Designing a minibinder against a Mor transcription activator domain

The target was a Mor transcription activator domain-containing protein from Spirochaetota.

Target sequence: MINNFTAPDKVMDIIKIASSVDLTLNQKIQYVSTAYAGEAVYFPQRTVKAIRNAEILQDYYQHKMTAKQIAIKFYMSESTIFEILRKEKYKIEP

Starting binder sequence: MSKKEKIKKKIEEREEELAFKIAQLRELLEEAEGNPKEYDPIIILMIITIDSIIREIISLKKELN

The two are predicted to dock like this:
Amino acid sequence: MINNFTAPDKVMDIIKIASSVDLTLNQKIQYVSTAYAGEAVYFPQRTVKAIRNAEILQDYYQHKMTAKQIAIKFYMSESTIFEILRKEKYKIEP
Amino acid sequence: MSKKEKIKKKIEEREEELAFKIAQLRELLEEAEGNPKEYDPIIILMIITIDSIIREIISLKKELN
């Protein structure tokens, strides 16, 4: 009984994690993946990176955001953003 | 409008946006109880967005000081 995790408790925990000013983005994603997965669902880390990188590519190429603006949005360095853009550009060109 | 007033107005706008995104996340989490696997990518994207808004608010508040 004491170790059971109910759906309302899960929602509240995830909201607290997402709203935290003390956790890094990576910690938020890791902790939410654990809390959201419950007992059996794994949240693949490659999927997390893929979603983040797809958003970065969209912001740069479609929304015309600068690397500096994107770095601020995702709490990353500009050099990391350029590295992602360079590595992923082959995925969007024919 | 002064620089400080512009920053305060931007903070207010971001705080409203944050509250809206948190409410959206709550609704998605409640819906995901029925089909959690289909919502995984959307939930992660919302966490990324919420973290980004929080970081911008922190940065703007530092500029006031």

All structures and binding effects described here were predicted by computer, and none was measured.

The first design carried Ile48Glu, in the binder's second helix, and its predicted binding was weaker than that of the starting sequence. The mutation exchanged a branched hydrocarbon side chain for a carboxylate, which is costly to remove from water. Neither sequence could be placed on the target with confidence, however, so no particular contact accounted for the loss. The starting sequence remained the incumbent, meaning the best design so far and the one on which the next mutation was made.

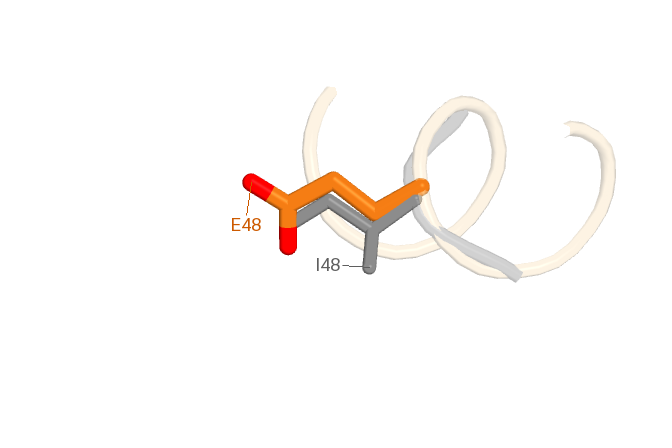
Ile48Glu with the old binder laid onto the new pose, where the old side chain is gray, the new one is orange, and no target residue (blue in these close-ups) is near enough to be drawn. Each close-up shows one of several predicted models, with close polar atoms joined by dashes; the description keeps to bonds found in a majority of the models.

In the Ile54Tyr variant, the modelled interaction with the target was weakened. This mutation, further along the second helix, put a large aromatic ring with a hydroxyl group in place of a compact aliphatic side chain. The binder's placement was again uncertain before and after, leaving no structural explanation, and Ile54 stayed.

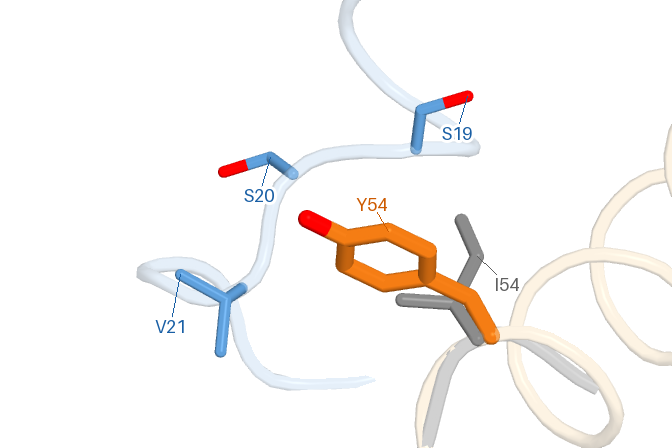
Ile54Tyr near target Ser19, Ser20 and Val21, with the old binder laid onto the new pose.

Ile48Met + Asp51Ser, compared with the incumbent, was predicted to reduce affinity for the target. Methionine kept binder position 48 hydrophobic but made it more flexible, while serine shortened position 51, about one helical turn away, and removed its charge. With two simultaneous changes and no reliable model of the complex, neither could be singled out as the cause. Both were discarded.

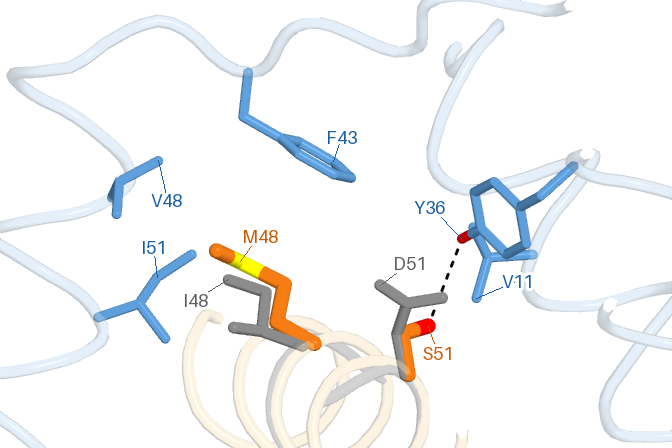
Ile48Met + Asp51Ser with the old binder laid onto the new pose, showing target Val11, Tyr36, Phe43, Val48 and Ile51.

Once Lys21Arg + Tyr39Val was introduced, the predicted interaction with the target was strengthened, and the binder took up a credible position on it. Arg21, in the binder's first helix, kept the positive charge and had no consistent partner on the target. Val39, early in the second helix, rested against target Tyr36. A small hydrophobic side chain may have fitted beside that ring more easily than a second tyrosine, but the mutations were not tested separately, so the credit belonged to the pair. This design became the incumbent.

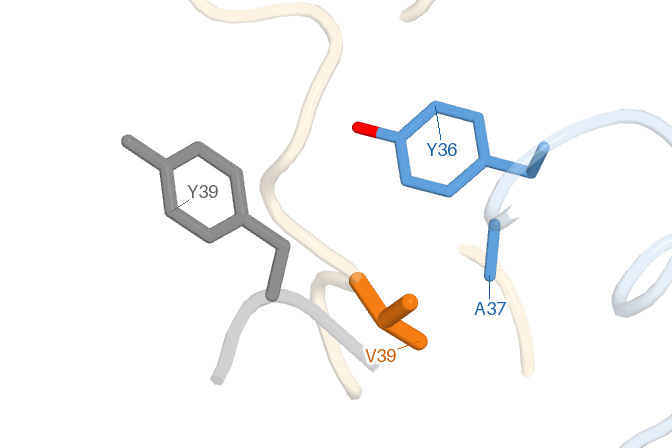
Tyr39Val, shown with target Tyr36 and Ala37.

With Arg26Lys, recognition of the target was expected to continue essentially unaltered. Arg26, in the binder's first helix, lay against target Ile15, and lysine kept that contact although the binder shifted. Both residues carry their charge at the end of a hydrocarbon stem, and that stem was probably all the isoleucine required. A tie did not displace the incumbent, so Arg26 was retained.

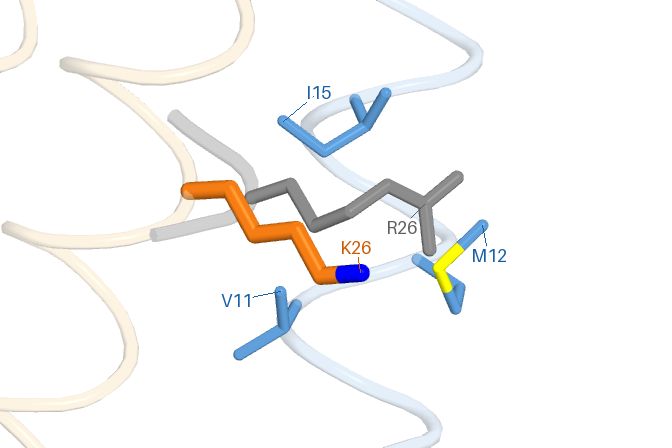
Arg26Lys, shown with target Val11, Met12 and Ile15.

For Ile22Leu, the binding prediction was weaker than for the incumbent. Binder Ile22, one turn before Arg26, also packed against target Ile15, but the leucine variant could no longer be placed reliably. The two side chains are isomers, with isoleucine branching one carbon closer to the backbone. The result suggested that shape mattered here as well as hydrophobicity, and the mutation was dropped.

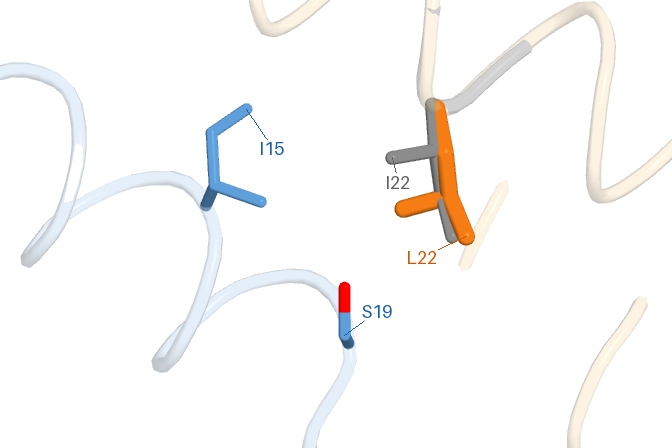
Ile22Leu near target Ile15 and Ser19, with the variant laid onto the earlier design's pose.

In the Glu38Met + Ile54Glu variant, the computed interaction was greatly weakened, and no dependable binding arrangement remained. In the incumbent, binder Glu38 had only grazed target Tyr36, whereas Ile54 had sat against target Ser19 and Val21. Replacing that isoleucine with a charged group was the likelier cause, since a carboxylate is a poor partner for valine. The earlier loss with tyrosine also fitted a preference for a compact nonpolar residue there, but Glu38Met could not be ruled out. Neither mutation was kept.

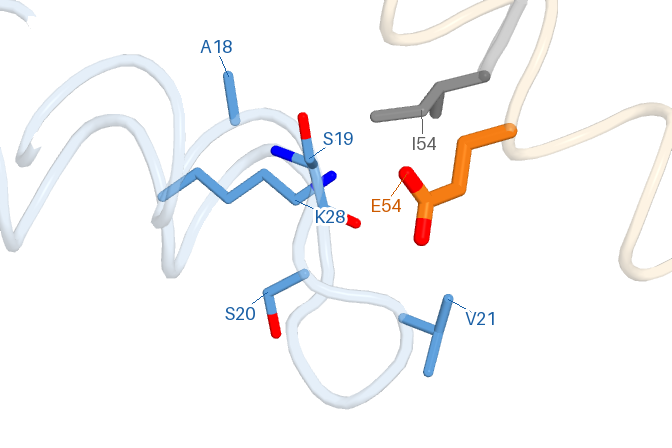
Ile54Glu, shown with target Ala18, Ser19, Ser20, Val21 and Lys28.

Asn35Asp was predicted to leave affinity about where it stood in the incumbent. Asn35, in the loop between the binder's helices, made only a glancing contact with target Tyr36. Aspartate, similar in shape but negatively charged, had no lasting contact, and the binder moved on the target. The lost contact had apparently contributed little, and the incumbent stood.

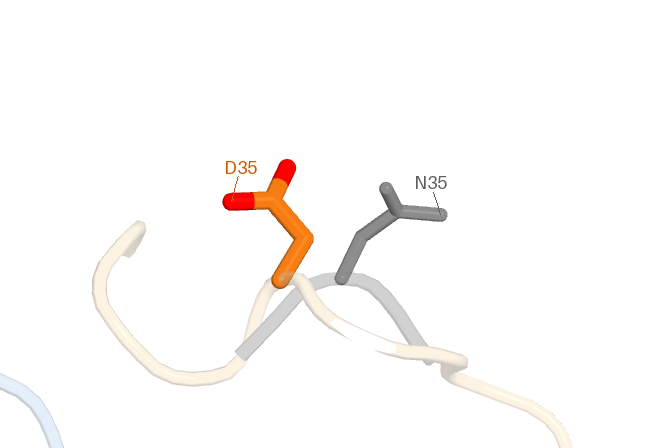
Asn35Asp with the old binder laid onto the new pose, and no target residue near enough to be drawn.

After Ile50Gln, the modelled interaction was undermined. Ile50, in the binder's second helix, had covered target Ala18, and with glutamine the binder's position became uncertain. Alanine offers only a methyl group, so a polar amide placed over it would probably give up hydrogen bonds to water without gaining replacements. Ile50 was retained.

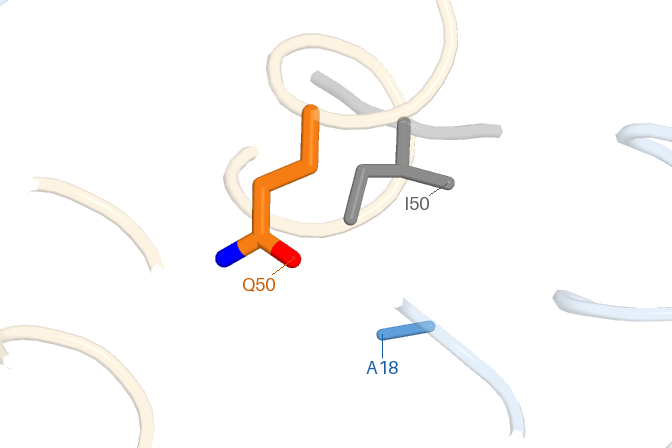
Ile50Gln, shown with target Ala18.

With Asp40Leu, predicted recognition of the target improved. Asp40, near the start of the binder's second helix, had scarcely reached target Tyr36. Leucine packed against both Tyr36 and Ser33 of the target, and the binder settled into a different position. The likely benefit was that a strongly hydrated charge gave way to a side chain able to cover nonpolar surface beside the aromatic ring. This design became the incumbent.

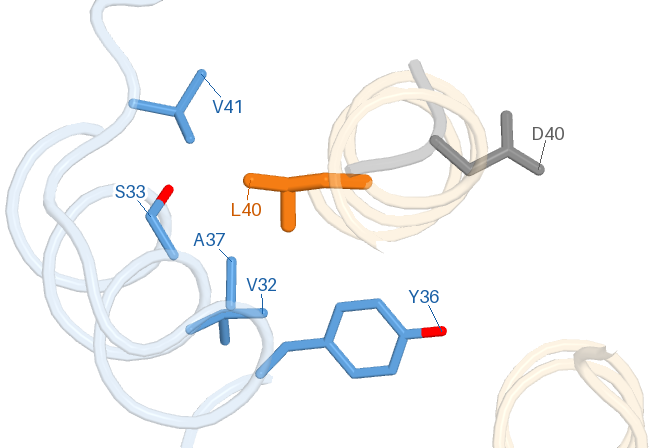
Asp40Leu with the old binder laid onto the new pose, showing target Val32, Ser33, Tyr36, Ala37 and Val41.

For Glu33Pro, predicted binding was stronger than for the incumbent. Glu33, in the binder's loop, had no regular contact with the target, and proline merely brushed target Asn4, which hardly explained the gain. The binder also shifted, however, and its Leu45 came to rest against target Ile51. Because proline restricts the backbone, it may have acted indirectly, shaping the loop so that the second helix sat better. Pro33 was carried forward.

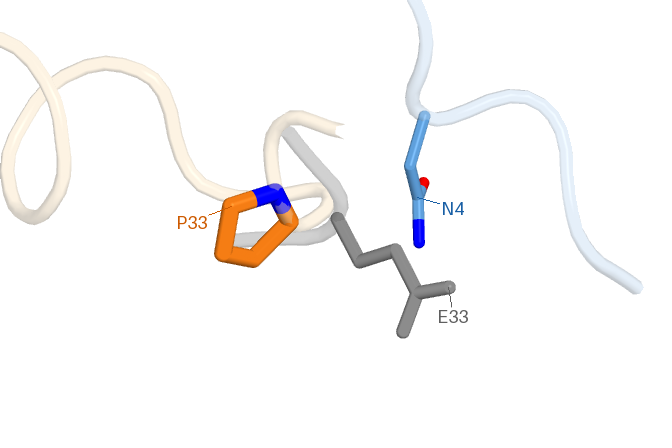
Glu33Pro near target Asn4, with the old binder laid onto the new pose.

In the Glu56His variant, the computed interaction was strengthened. Glu56, late in the binder's second helix, had formed a hydrogen bond through its backbone to target Tyr75, whereas histidine packed against that tyrosine. Contacts also appeared elsewhere, between binder Arg26 and target Ile15, and between binder Ile48 and target Val48 and Arg52. A small ring seemed to suit this site and to help seat both helices. His56 joined the incumbent.

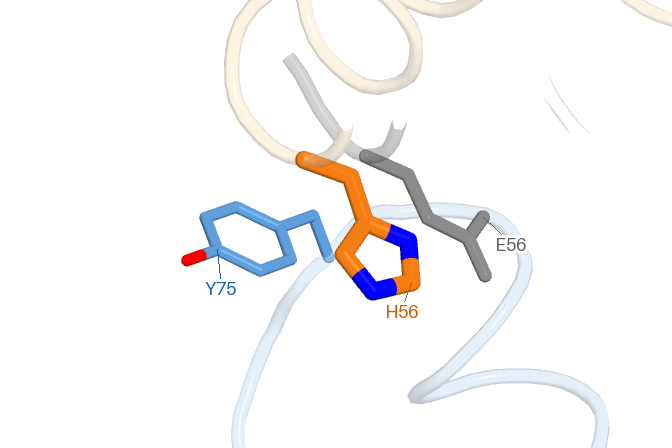
Glu56His, shown with target Tyr75.

Asn35Pro, set against the incumbent, was predicted to preserve affinity. Neither residue at this position in the binder's loop made a persistent contact with the target. Together with the aspartate result, this suggested a tolerant position, and it showed that adding proline to a loop was no general recipe for improvement. Asn35 stayed.

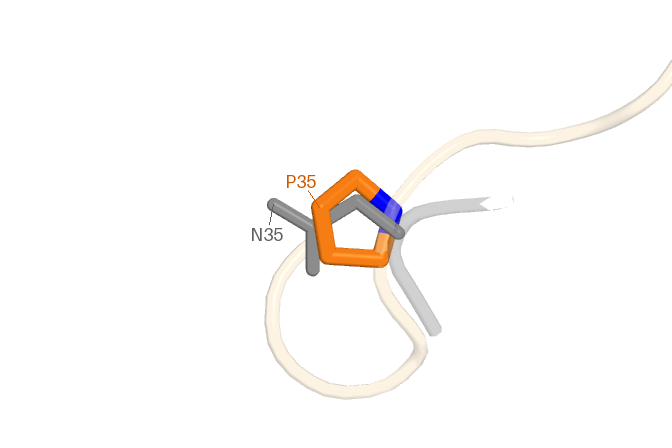
Asn35Pro, with no target residue near enough to be drawn.

Once Leu29Phe was made, the predicted interaction was weakened. Leu29, near the end of the binder's first helix, had nestled against target Val11, Ile14 and Tyr36, with a hydrogen bond from its backbone to target Thr6. Phenylalanine kept Ile14 and Tyr36 and reached target Phe5 and Val32, but lost Val11 and the hydrogen bond. Meanwhile, binder Ile47 left target Ala18 and met target Ile29. The larger ring apparently disturbed an existing fit by more than its new contacts repaid, so Leu29 was kept.

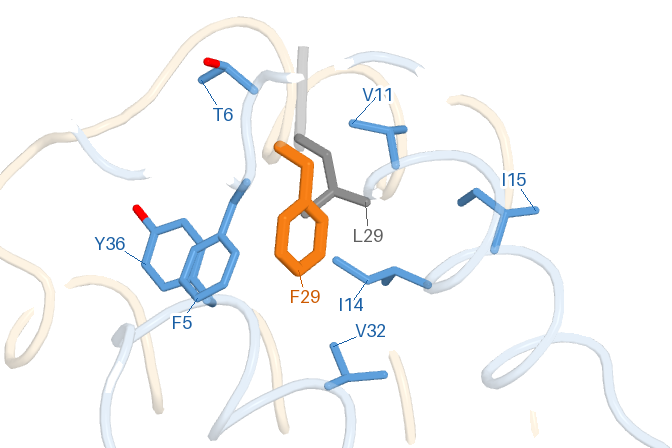
Leu29Phe, shown with target Phe5, Thr6, Val11, Ile14, Ile15, Val32 and Tyr36.

With His56Tyr, recognition of the target was predicted to deteriorate. Where binder His56 had packed against target Tyr75, the new tyrosine made only marginal contact. Binder Arg26 also lost target Ile15, binder Leu40 lost target Tyr36, and binder Ile48 lost target Val48. Being aromatic was thus insufficient at position 56, where the smaller histidine ring probably fitted in a way that neither tyrosine nor glutamate could. His56 remained.

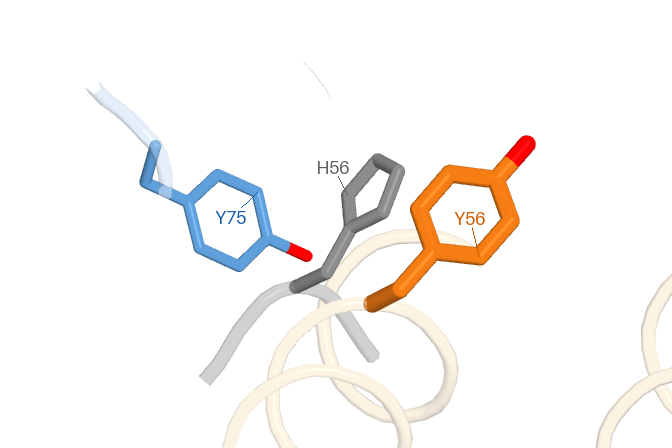
His56Tyr, shown with target Tyr75.

For Thr49Leu, the binding prediction improved on the incumbent. Thr49, in the middle of the binder's second helix, had no stable contact with the target, while the longer leucine reached target Lys73 and Phe74. The lysine's hydrocarbon stem and the phenyl ring both offer surface that suits an aliphatic side chain, and leucine also favors helices more than threonine does. These benefits seemed to outweigh a newly close approach between two positive charges, binder Arg21 and target Lys73. Leu49 was carried forward.

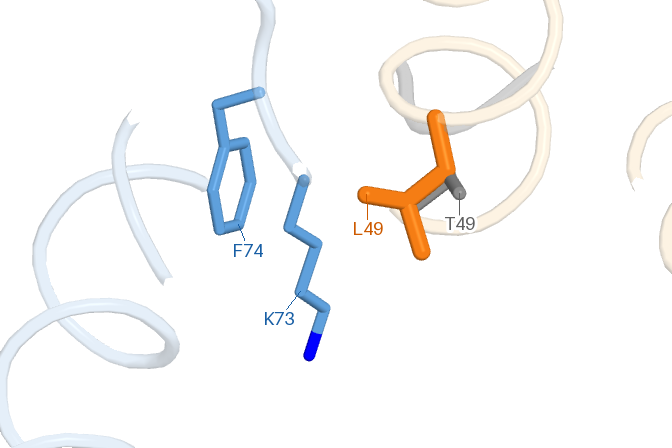
Thr49Leu, shown with target Lys73 and Phe74.

In a design that introduced Arg26Lys into this newer incumbent, the modelled interaction was preserved. Binder Arg26 had packed against target Ile15, whereas lysine only skimmed target Val11 and Ile15. The looser contact carried no clear cost, which again suggested that the guanidinium group of arginine was dispensable here. The incumbent was unchanged.

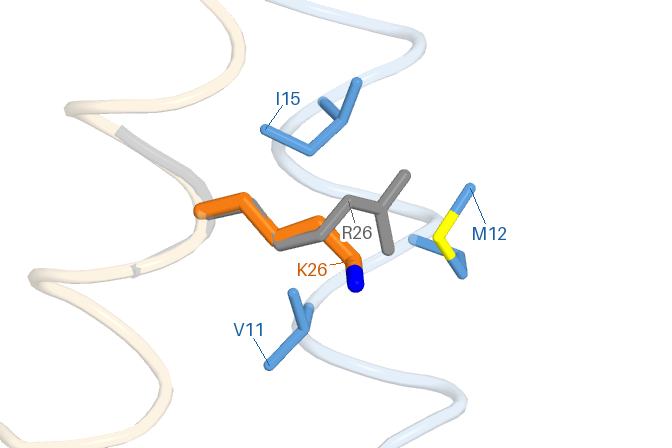
Arg26Lys in the newer incumbent, shown with target Val11, Met12 and Ile15.

Ala32Val + Leu45Lys, compared with the incumbent, was predicted to lower affinity. In the binder's loop, Ala32 had lightly touched target Tyr36, and valine made no sustained contact. In the second helix, Leu45 had packed against target Ile51 and Glu55, and lysine replaced this packing with a salt bridge to Glu55. Binder Arg21 moved away from the like charge of target Lys73, but binder Leu49 lost target Phe74 and binder Ile50 lost target Ala18. The better electrostatics apparently failed to repay the lost packing, although the two mutations could not be separated. Both were discarded.

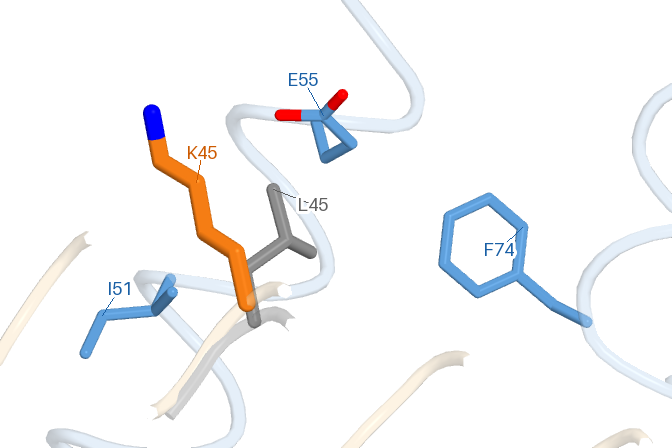
Leu45Lys, shown with target Ile51, Glu55 and Phe74.

The best design overall was therefore the one carrying Lys21Arg + Glu33Pro + Tyr39Val + Asp40Leu + Thr49Leu + Glu56His. Its predicted binding was far better than that of the starting sequence, and its interface was modelled with confidence.

Final binder sequence: MSKKEKIKKKIEEREEELAFRIAQLRELLEEAPGNPKEVLPIIILMIILIDSIIRHIISLKKELN

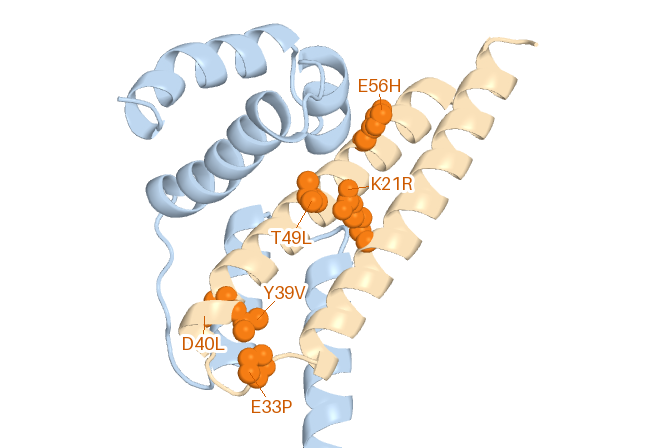
The whole final complex, with the target in pale blue, the binder in pale orange, and the side chains that differ from the start as orange spheres.

Taken together, the predictions favored a largely aliphatic binding face, carried mainly by the binder's second helix. Binder Pro36, Val39, Leu40 and Ile43 gathered around target Tyr36. Binder Ile44 and Leu45 covered target Ile51, Ile48 met target Leu25, Val48, Arg52 and Phe74, and Leu49 reached target Lys73 and Phe74. Binder Ile47 and Ile50 covered target Ala18, with Ile54 against target Ser19 and Val21. From the first helix, binder Ile22, Leu25 and Arg26 met target Ile15, while Leu29 fitted against target Val11, Ile14 and Tyr36.

The favored polar contacts were few. Binder Asp51 formed a salt bridge with target Lys28, Ser52 hydrogen-bonded to the backbone of target Phe74, and Ser59 hydrogen-bonded to target Tyr75, against which binder Arg55 and His56 also packed. Several of these residues were never varied alone, so their roles rested on the modelled structure. In the binder, the predictions favored proline at loop position 33, accepted either long basic residue at 26, and were indifferent to the changes tried at 35.

The predictions argued against charged or polar side chains at binder positions 40, 48 and 50, and probably at 45 and 54, even where a salt bridge was available. They also disfavored larger rings at 29, 54 and 56, and the change of branching at 22. Above all, they favored hydrophobic side chains of moderate size that reached uncovered target surface without disturbing the packing already in place.